Side-chain replacements in a nanobody modelled against Protein Mom

The target is Protein Mom from an unclassified member of the Haloferuviridae, and the sequence used may represent only one of its domains.

Target sequence: MTELHLDWCSHDAAKYAVKNWHYSKSMPFGKTLKIGVWENDSFIGSIIYARGASKNIGSPFGLENNVVCELQRVALTNHDTPVSRMLSISRKLLAEKCPKMRCIVSFADTNQDHHGGIYQADNWYFISKTDANRFLSINGEKRHTRSVGKEYGTHSVKKLKNMLGTDDIRYVKSKPKYKYAYPLDNEIRQKLEAMSKPYP

Starting nanobody (VHH): QVQLQESGGGLVQPGGSLRLSCAASGLLLLGNNASWYRQAPGKERELVATTSGSGGSTQYADSVKGRFTISRDNAKNTVSLQMNSLKPEDTAVYYCNLATITRRSAYEYWGQGTQVTVSS

In silico complex, binder last:
Amino acid sequence: MTELHLDWCSHDAAKYAVKNWHYSKSMPFGKTLKIGVWENDSFIGSIIYARGASKNIGSPFGLENNVVCELQRVALTNHDTPVSRMLSISRKLLAEKCPKMRCIVSFADTNQDHHGGIYQADNWYFISKTDANRFLSINGEKRHTRSVGKEYGTHSVKKLKNMLGTDDIRYVKSKPKYKYAYPLDNEIRQKLEAMSKPYP
Amino acid sequence: QVQLQESGGGLVQPGGSLRLSCAASGLLLLGNNASWYRQAPGKERELVATTSGSGGSTQYADSVKGRFTISRDNAKNTVSLQMNSLKPEDTAVYYCNLATITRRSAYEYWGQGTQVTVSS
Repeated sequence: MTELHLDWCSHDAAKYAVKNWHYSKSMPFGKTLKIGVWENDSFIGSIIYARGASKNIGSPFGLENNVVCELQRVALTNHDTPVSRMLSISRKLLAEKCPKMRCIVSFADTNQDHHGGIYQADNWYFISKTDANRFLSINGEKRHTRSVGKEYGTHSVKKLKNMLGTDDIRYVKSKPKYKYAYPLDNEIRQKLEAMSKPYP
Repeated sequence: QVQLQESGGGLVQPGGSLRLSCAASGLLLLGNNASWYRQAPGKERELVATTSGSGGSTQYADSVKGRFTISRDNAKNTVSLQMNSLKPEDTAVYYCNLATITRRSAYEYWGQGTQVTVSS
């Protein structure tokens, strides 16, 4: 029988897992809360929560940002234990370290995770689907529409072509991301149940 | 002092096979994650294969799945990479990596590398 152990881990341990076993190869933005995962005393990955990754992370739930965090990385090599069991234990660790935390959000990248299978298996609530037109290509450089809008006051391709003097601007069509949420208390659970949509 | 020494590289025809070996000294292989990486000229170093400290979990880059096999021999304190059906795209310097990951620290150790060249 496989012995599963989760505990807080160093930045370097989490970085090792992300570099080797996560498709992004990059550590998340914001203040991270890093959990290591061991099977039979062998390090097999890291689960990383982040705070402050978005200014508006709490707004959709009527919550302040400091009581909502994001599950940003599940960086695992091959493993025997279900990810849902790992995530369940990780939430216990999170609740102990951050007792004021009320809600976790996460995004399934449909380019990497077909429809958020790990969140569905772990009984997360499905909240929303992101807009397919989240990115622009400007002279071959991929830019998020939110960043472009902040920098130039618009993310309209037509206006940007005039402003920048180039015809090499287009929307980059990408598969949507699916937003999931997990409640850490009963009040938020009831709110998420009312907000949730059928799994995609 | 931890040292990793790769061996088994060389020149081989497409479709051929090689077996790389990495001998560790100063640290037991048992209990530590071991990996093979490779770096082709002008490219970033990439993970090829990894084996967990227990040896029960292995993972491979998509480009080598079904052709390469990572294994460990605790008696000899070595990790090996069996490379079959080699392609010119597999040409690179191959590096052994050993990682000691605890709650408080992560240490990685690297070998000097061994050249693998796949050419007709």

The site combines a helical face bearing Asp12, Ala13, Tyr16, Asn20 and Trp21, strands bearing Asp7, Trp38, Ser42 and Phe43, and a loop bearing Thr77 and Asn78. Both chains are numbered sequentially, without an antibody scheme. Every structure, and every gain, loss or neutral effect described here, is computed rather than measured. Each design is made from and compared with the best so far, called the reference.

(1) T102I is predicted to lower affinity. The binder's Thr102, in CDR3, only grazes target Ala13 and Trp38, yet the isoleucine variant has no reliable pose. Such slight contacts do not explain the loss.

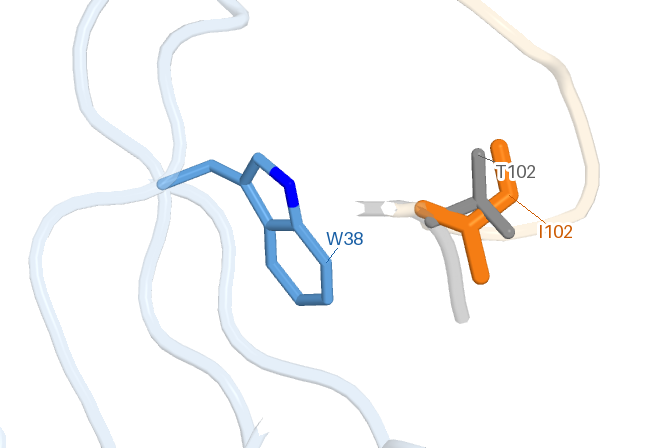
T102I beside target Trp38, with the old side chain in gray, the new one in orange and the target in blue. Only one of the repeated predictions is pictured each time, with dashes for its possible hydrogen bonds; the description keeps to bonds found in a majority of the models.

(2) R103P also lowers predicted affinity. Arg103 of CDR3 packs against target Asp7, forms a salt bridge with it, and makes a backbone-to-backbone hydrogen bond with target Ser10. Proline has neither a charge nor an amide hydrogen, which may be why this variant cannot be placed with confidence.

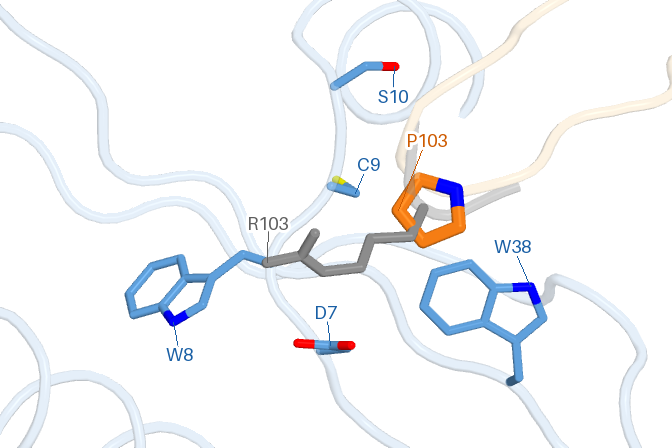
R103P laid onto the earlier pose, near target Asp7, Ser10 and Trp38.

(3) N97R is a computed setback. Asn97, at the base of CDR3, lightly touches target Tyr16, and no dependable pose emerges with arginine. A long, positive side chain may be hard to accommodate near target Lys19.

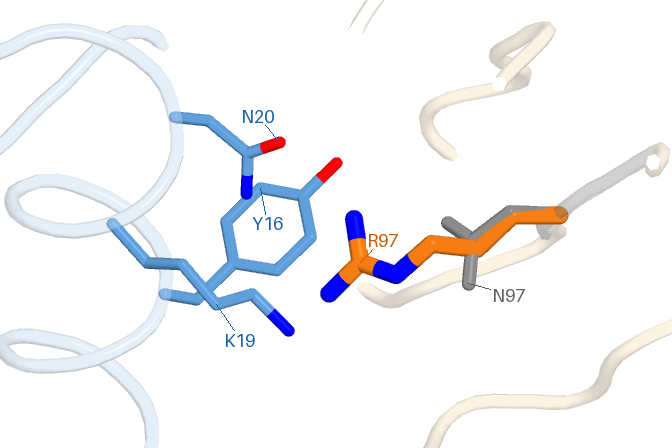
N97R laid onto the earlier pose, near target Tyr16, Lys19 and Asn20.

(4) S57L probably leaves modelled affinity unchanged. Ser57 of CDR2 packs on target Asn78 and hydrogen-bonds to its backbone. Leucine retains only the packing, so the bond appears dispensable or compensated. The starting design remains the reference.

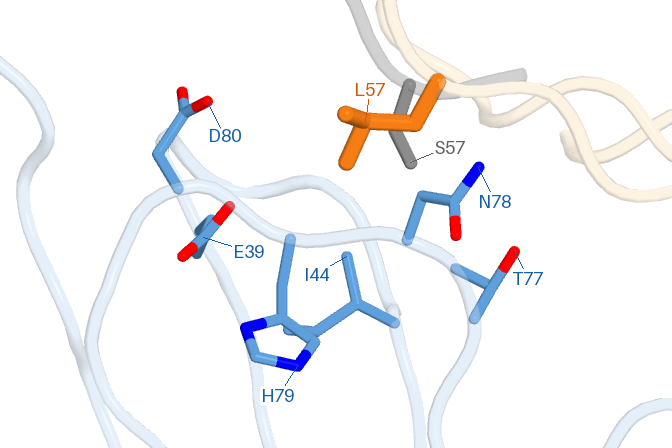
S57L near target Glu39, Thr77 and Asn78.

(5) The pair I101S and T102I is predicted to underperform the reference. Ile101 of CDR3 lies against target Ala13, Tyr16 and Phe43, a hydrophobic patch that serine would cover poorly. The variant lacks a trustworthy pose, but so does T102I alone, and the cost of I101S cannot be separated.

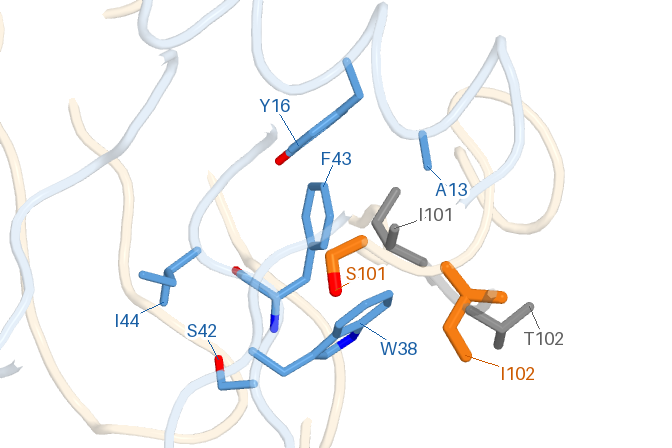
I101S and T102I laid onto the earlier pose, near target Ala13, Tyr16, Trp38 and Phe43.

(6) With R103Y, the binder is expected to hold the target less well. Tyrosine cannot reproduce the arginine's salt bridge to target Asp7, and its rigid ring may fit badly here. The pose is too uncertain to decide between these explanations.

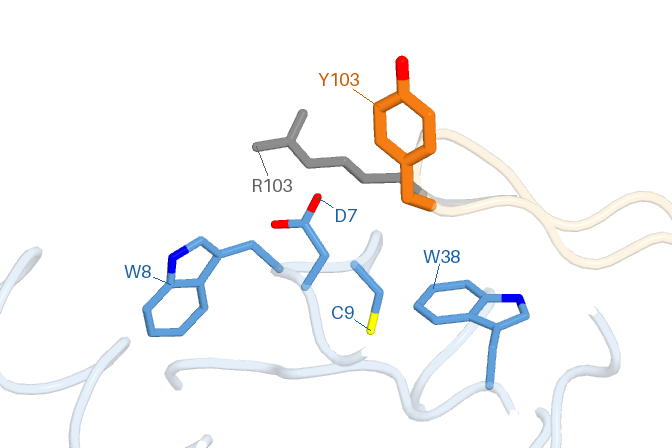
R103Y near target Asp7, Trp8 and Trp38.

(7) A106F raises predicted affinity and becomes the reference. Ala106 of CDR3 packs on target Asp12 and Ala13, whereas phenylalanine also reaches Tyr16, plausibly burying more of the helical face. Elsewhere, the backbone of binder Ile101 gains a hydrogen bond to target Trp38, while binder Glu108 loses its salt bridge with target Lys19.

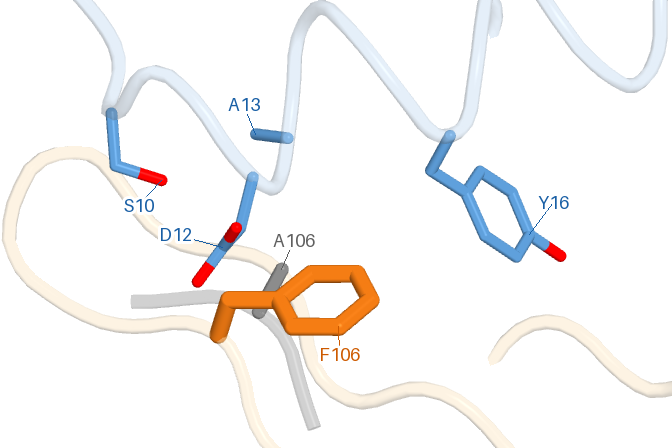
A106F beside target Asp12, Ala13 and Tyr16.

(8) G53S and S57Q together neither raise nor lower computed affinity. In CDR2, Ser53 hydrogen-bonds to target Ser42, as the glycine backbone did. Gln57 still packs on target Asn78 but exchanges the hydrogen bond to that residue for one to Glu39, and binder Arg103 gains packing on target Trp38. These rearrangements bring no net benefit, and neither replacement is kept.

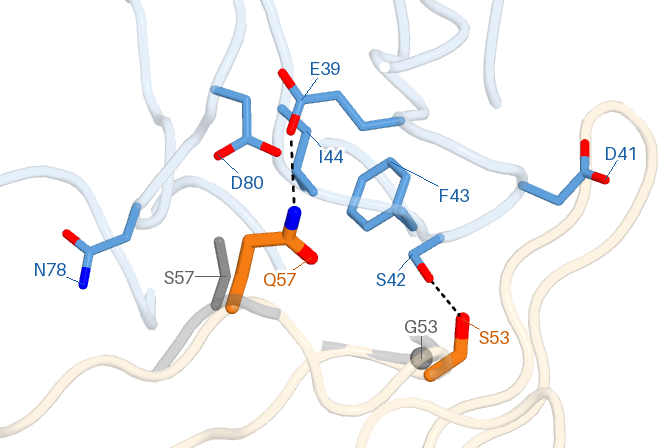
G53S and S57Q near target Glu39, Ser42 and Asn78.

(9) F106S is a large predicted setback. Serine removes the ring that covers target Asp12, Ala13 and Tyr16, and the pose becomes unreliable. This supports the inference that the position benefits from a broad nonpolar surface.

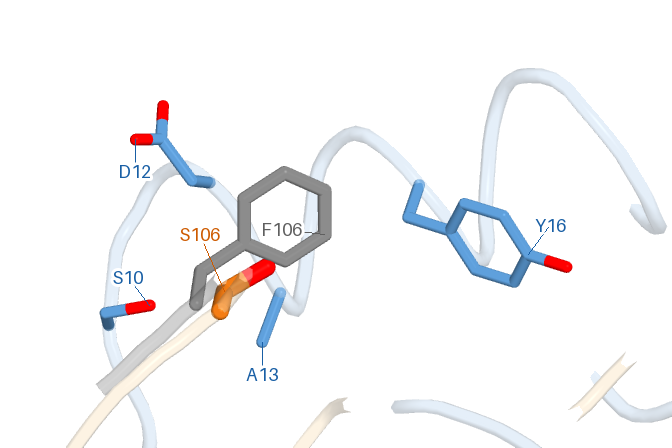
F106S near target Asp12, Ala13 and Tyr16.

(10) R103P, now made alongside Phe106, gives a predicted gain and becomes the reference. Proline surrenders the salt bridge but packs on target Asp7 and Trp38. The same replacement was unfavorable in design 2, and only A106F distinguishes the two backgrounds. With Phe106 present, Arg103 already lacks its backbone bond to target Ser10, so proline may have less to disrupt while offering a compact ring to the tryptophan.

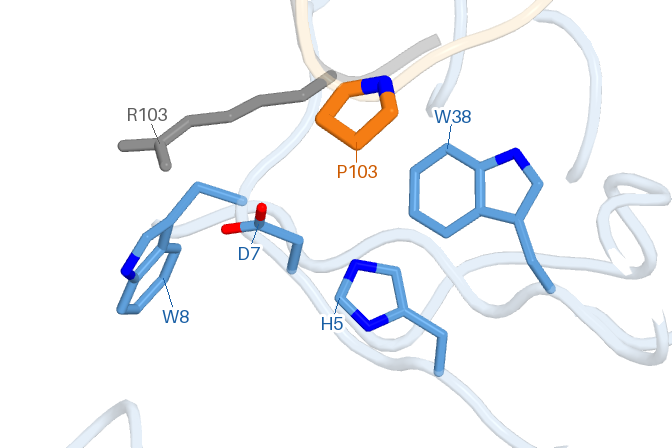
R103P near target His5, Asp7 and Trp38.

(11) N32M is predicted to fall far short of the reference. Neither asparagine nor methionine at this CDR1 position makes a stable target contact. However, the backbone of binder Ser54 loses its hydrogen bond to target Ser42, and binder Gln59 loses packing on target Thr77 while gaining a hydrogen bond to Trp21. The effect seems indirect, perhaps a displacement of CDR2.

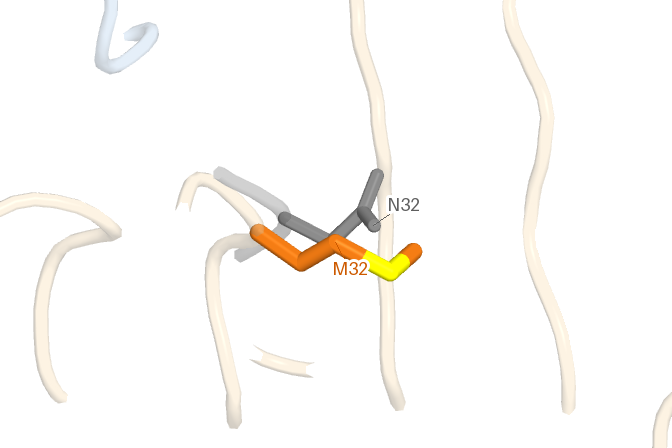
N32M, with no target residue close enough to be drawn.

(12) With Q59H and F106L, modelled binding is much weaker. Gln59 of CDR2 packs on target Thr77 and hydrogen-bonds to it and to the backbone of Asn78, an arrangement histidine may not reproduce. Leucine at 106 is hydrophobic but offers the helix no flat ring. No credible pose is found, and either replacement could be responsible.

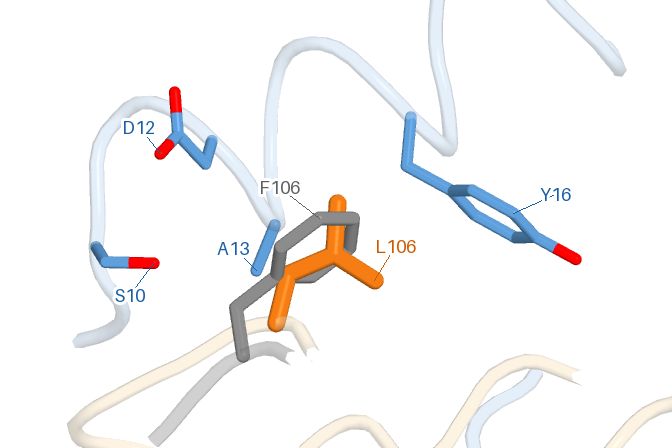
F106L near target Asp12, Ala13 and Tyr16.

(13) A99F sharply lowers predicted affinity. Ala99 of CDR3 already packs on target Tyr16, and the phenylalanine variant has no well-defined pose. The likely cause is crowding, since binder Ile101 and Phe106 lie against the same tyrosine.

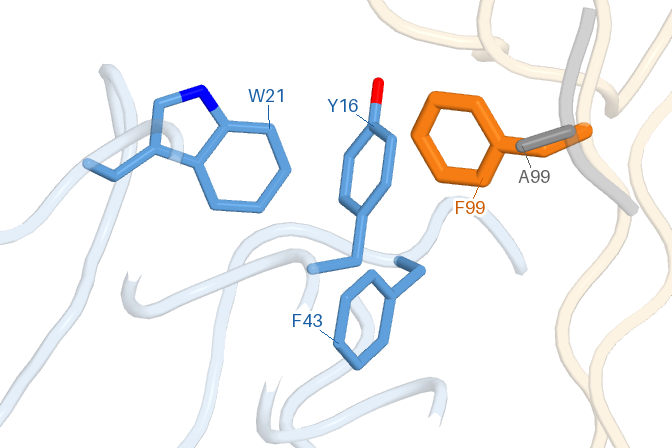
A99F near target Tyr16, Trp21 and Phe43.

(14) S52T with S54N raises computed affinity, and both enter the reference. In CDR2, Ser52 only brushes target Ser42, while threonine also lightly touches Phe43, Ile44 and Thr77. Asn54 preserves the backbone hydrogen bond to target Ser42, packs on that residue and adds a hydrogen bond to the backbone of Asn40. Slightly larger polar side chains seem to suit this strand and loop, although the gain cannot be assigned to either replacement alone.

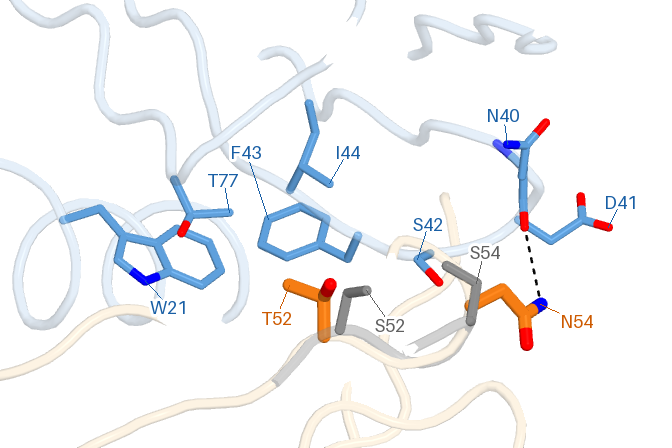
S52T and S54N near target Asn40, Ser42, Phe43, Ile44 and Thr77.

(15) N32A has about the same predicted affinity as the reference and is not retained. Alanine, like asparagine, makes no lasting target contact. The loss with methionine therefore probably reflects its long side chain rather than a need for asparagine.

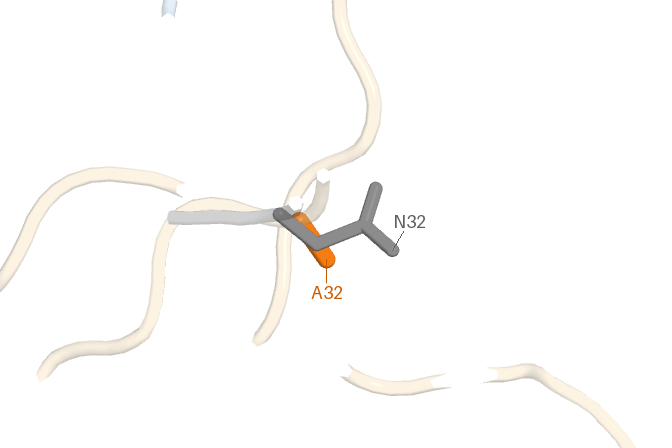
N32A, with no target residue close enough to be drawn.

The best overall is design 14, which carries S52T, S54N, R103P and A106F. It is predicted to bind far better than the starting nanobody, with moderate confidence in its modelled interface.

Final sequence: QVQLQESGGGLVQPGGSLRLSCAASGLLLLGNNASWYRQAPGKERELVATTTGNGGSTQYADSVKGRFTISRDNAKNTVSLQMNSLKPEDTAVYYCNLATITPRSFYEYWGQGTQVTVSS

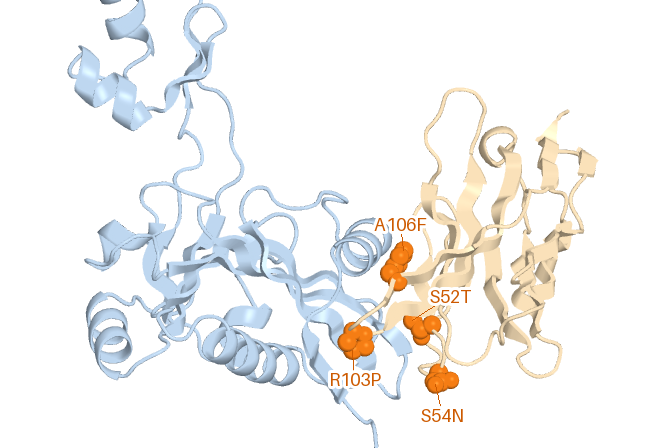
The final complex, with the target in pale blue, the binder in pale orange and the side chains that differ from the start as orange spheres.

For this target, the predictions favor a closely fitted, nonpolar CDR3. A small residue at binder position 99, isoleucine at 101 and phenylalanine at 106 surround target Tyr16, while proline at 103 meets target Asp7 and Trp38 and is favored only with Phe106 present. The rest of the interface is largely polar. Binder Asn33, Gly53 and Asn54 hydrogen-bond along the target's Asn40 to Phe43 segment, with Thr52 alongside, and binder residues 57 to 59 engage target Thr77 and Asn78, although position 57 tolerates leucine or, with G53S, glutamine. Binder Tyr37 and Leu47 meet target Asn20, and Thr50 rests on target Trp21. The predictions disfavor long or bulky side chains at binder positions 32, 97 and 99, isoleucine at 102, tyrosine at 103 in the starting background, and serine at 106.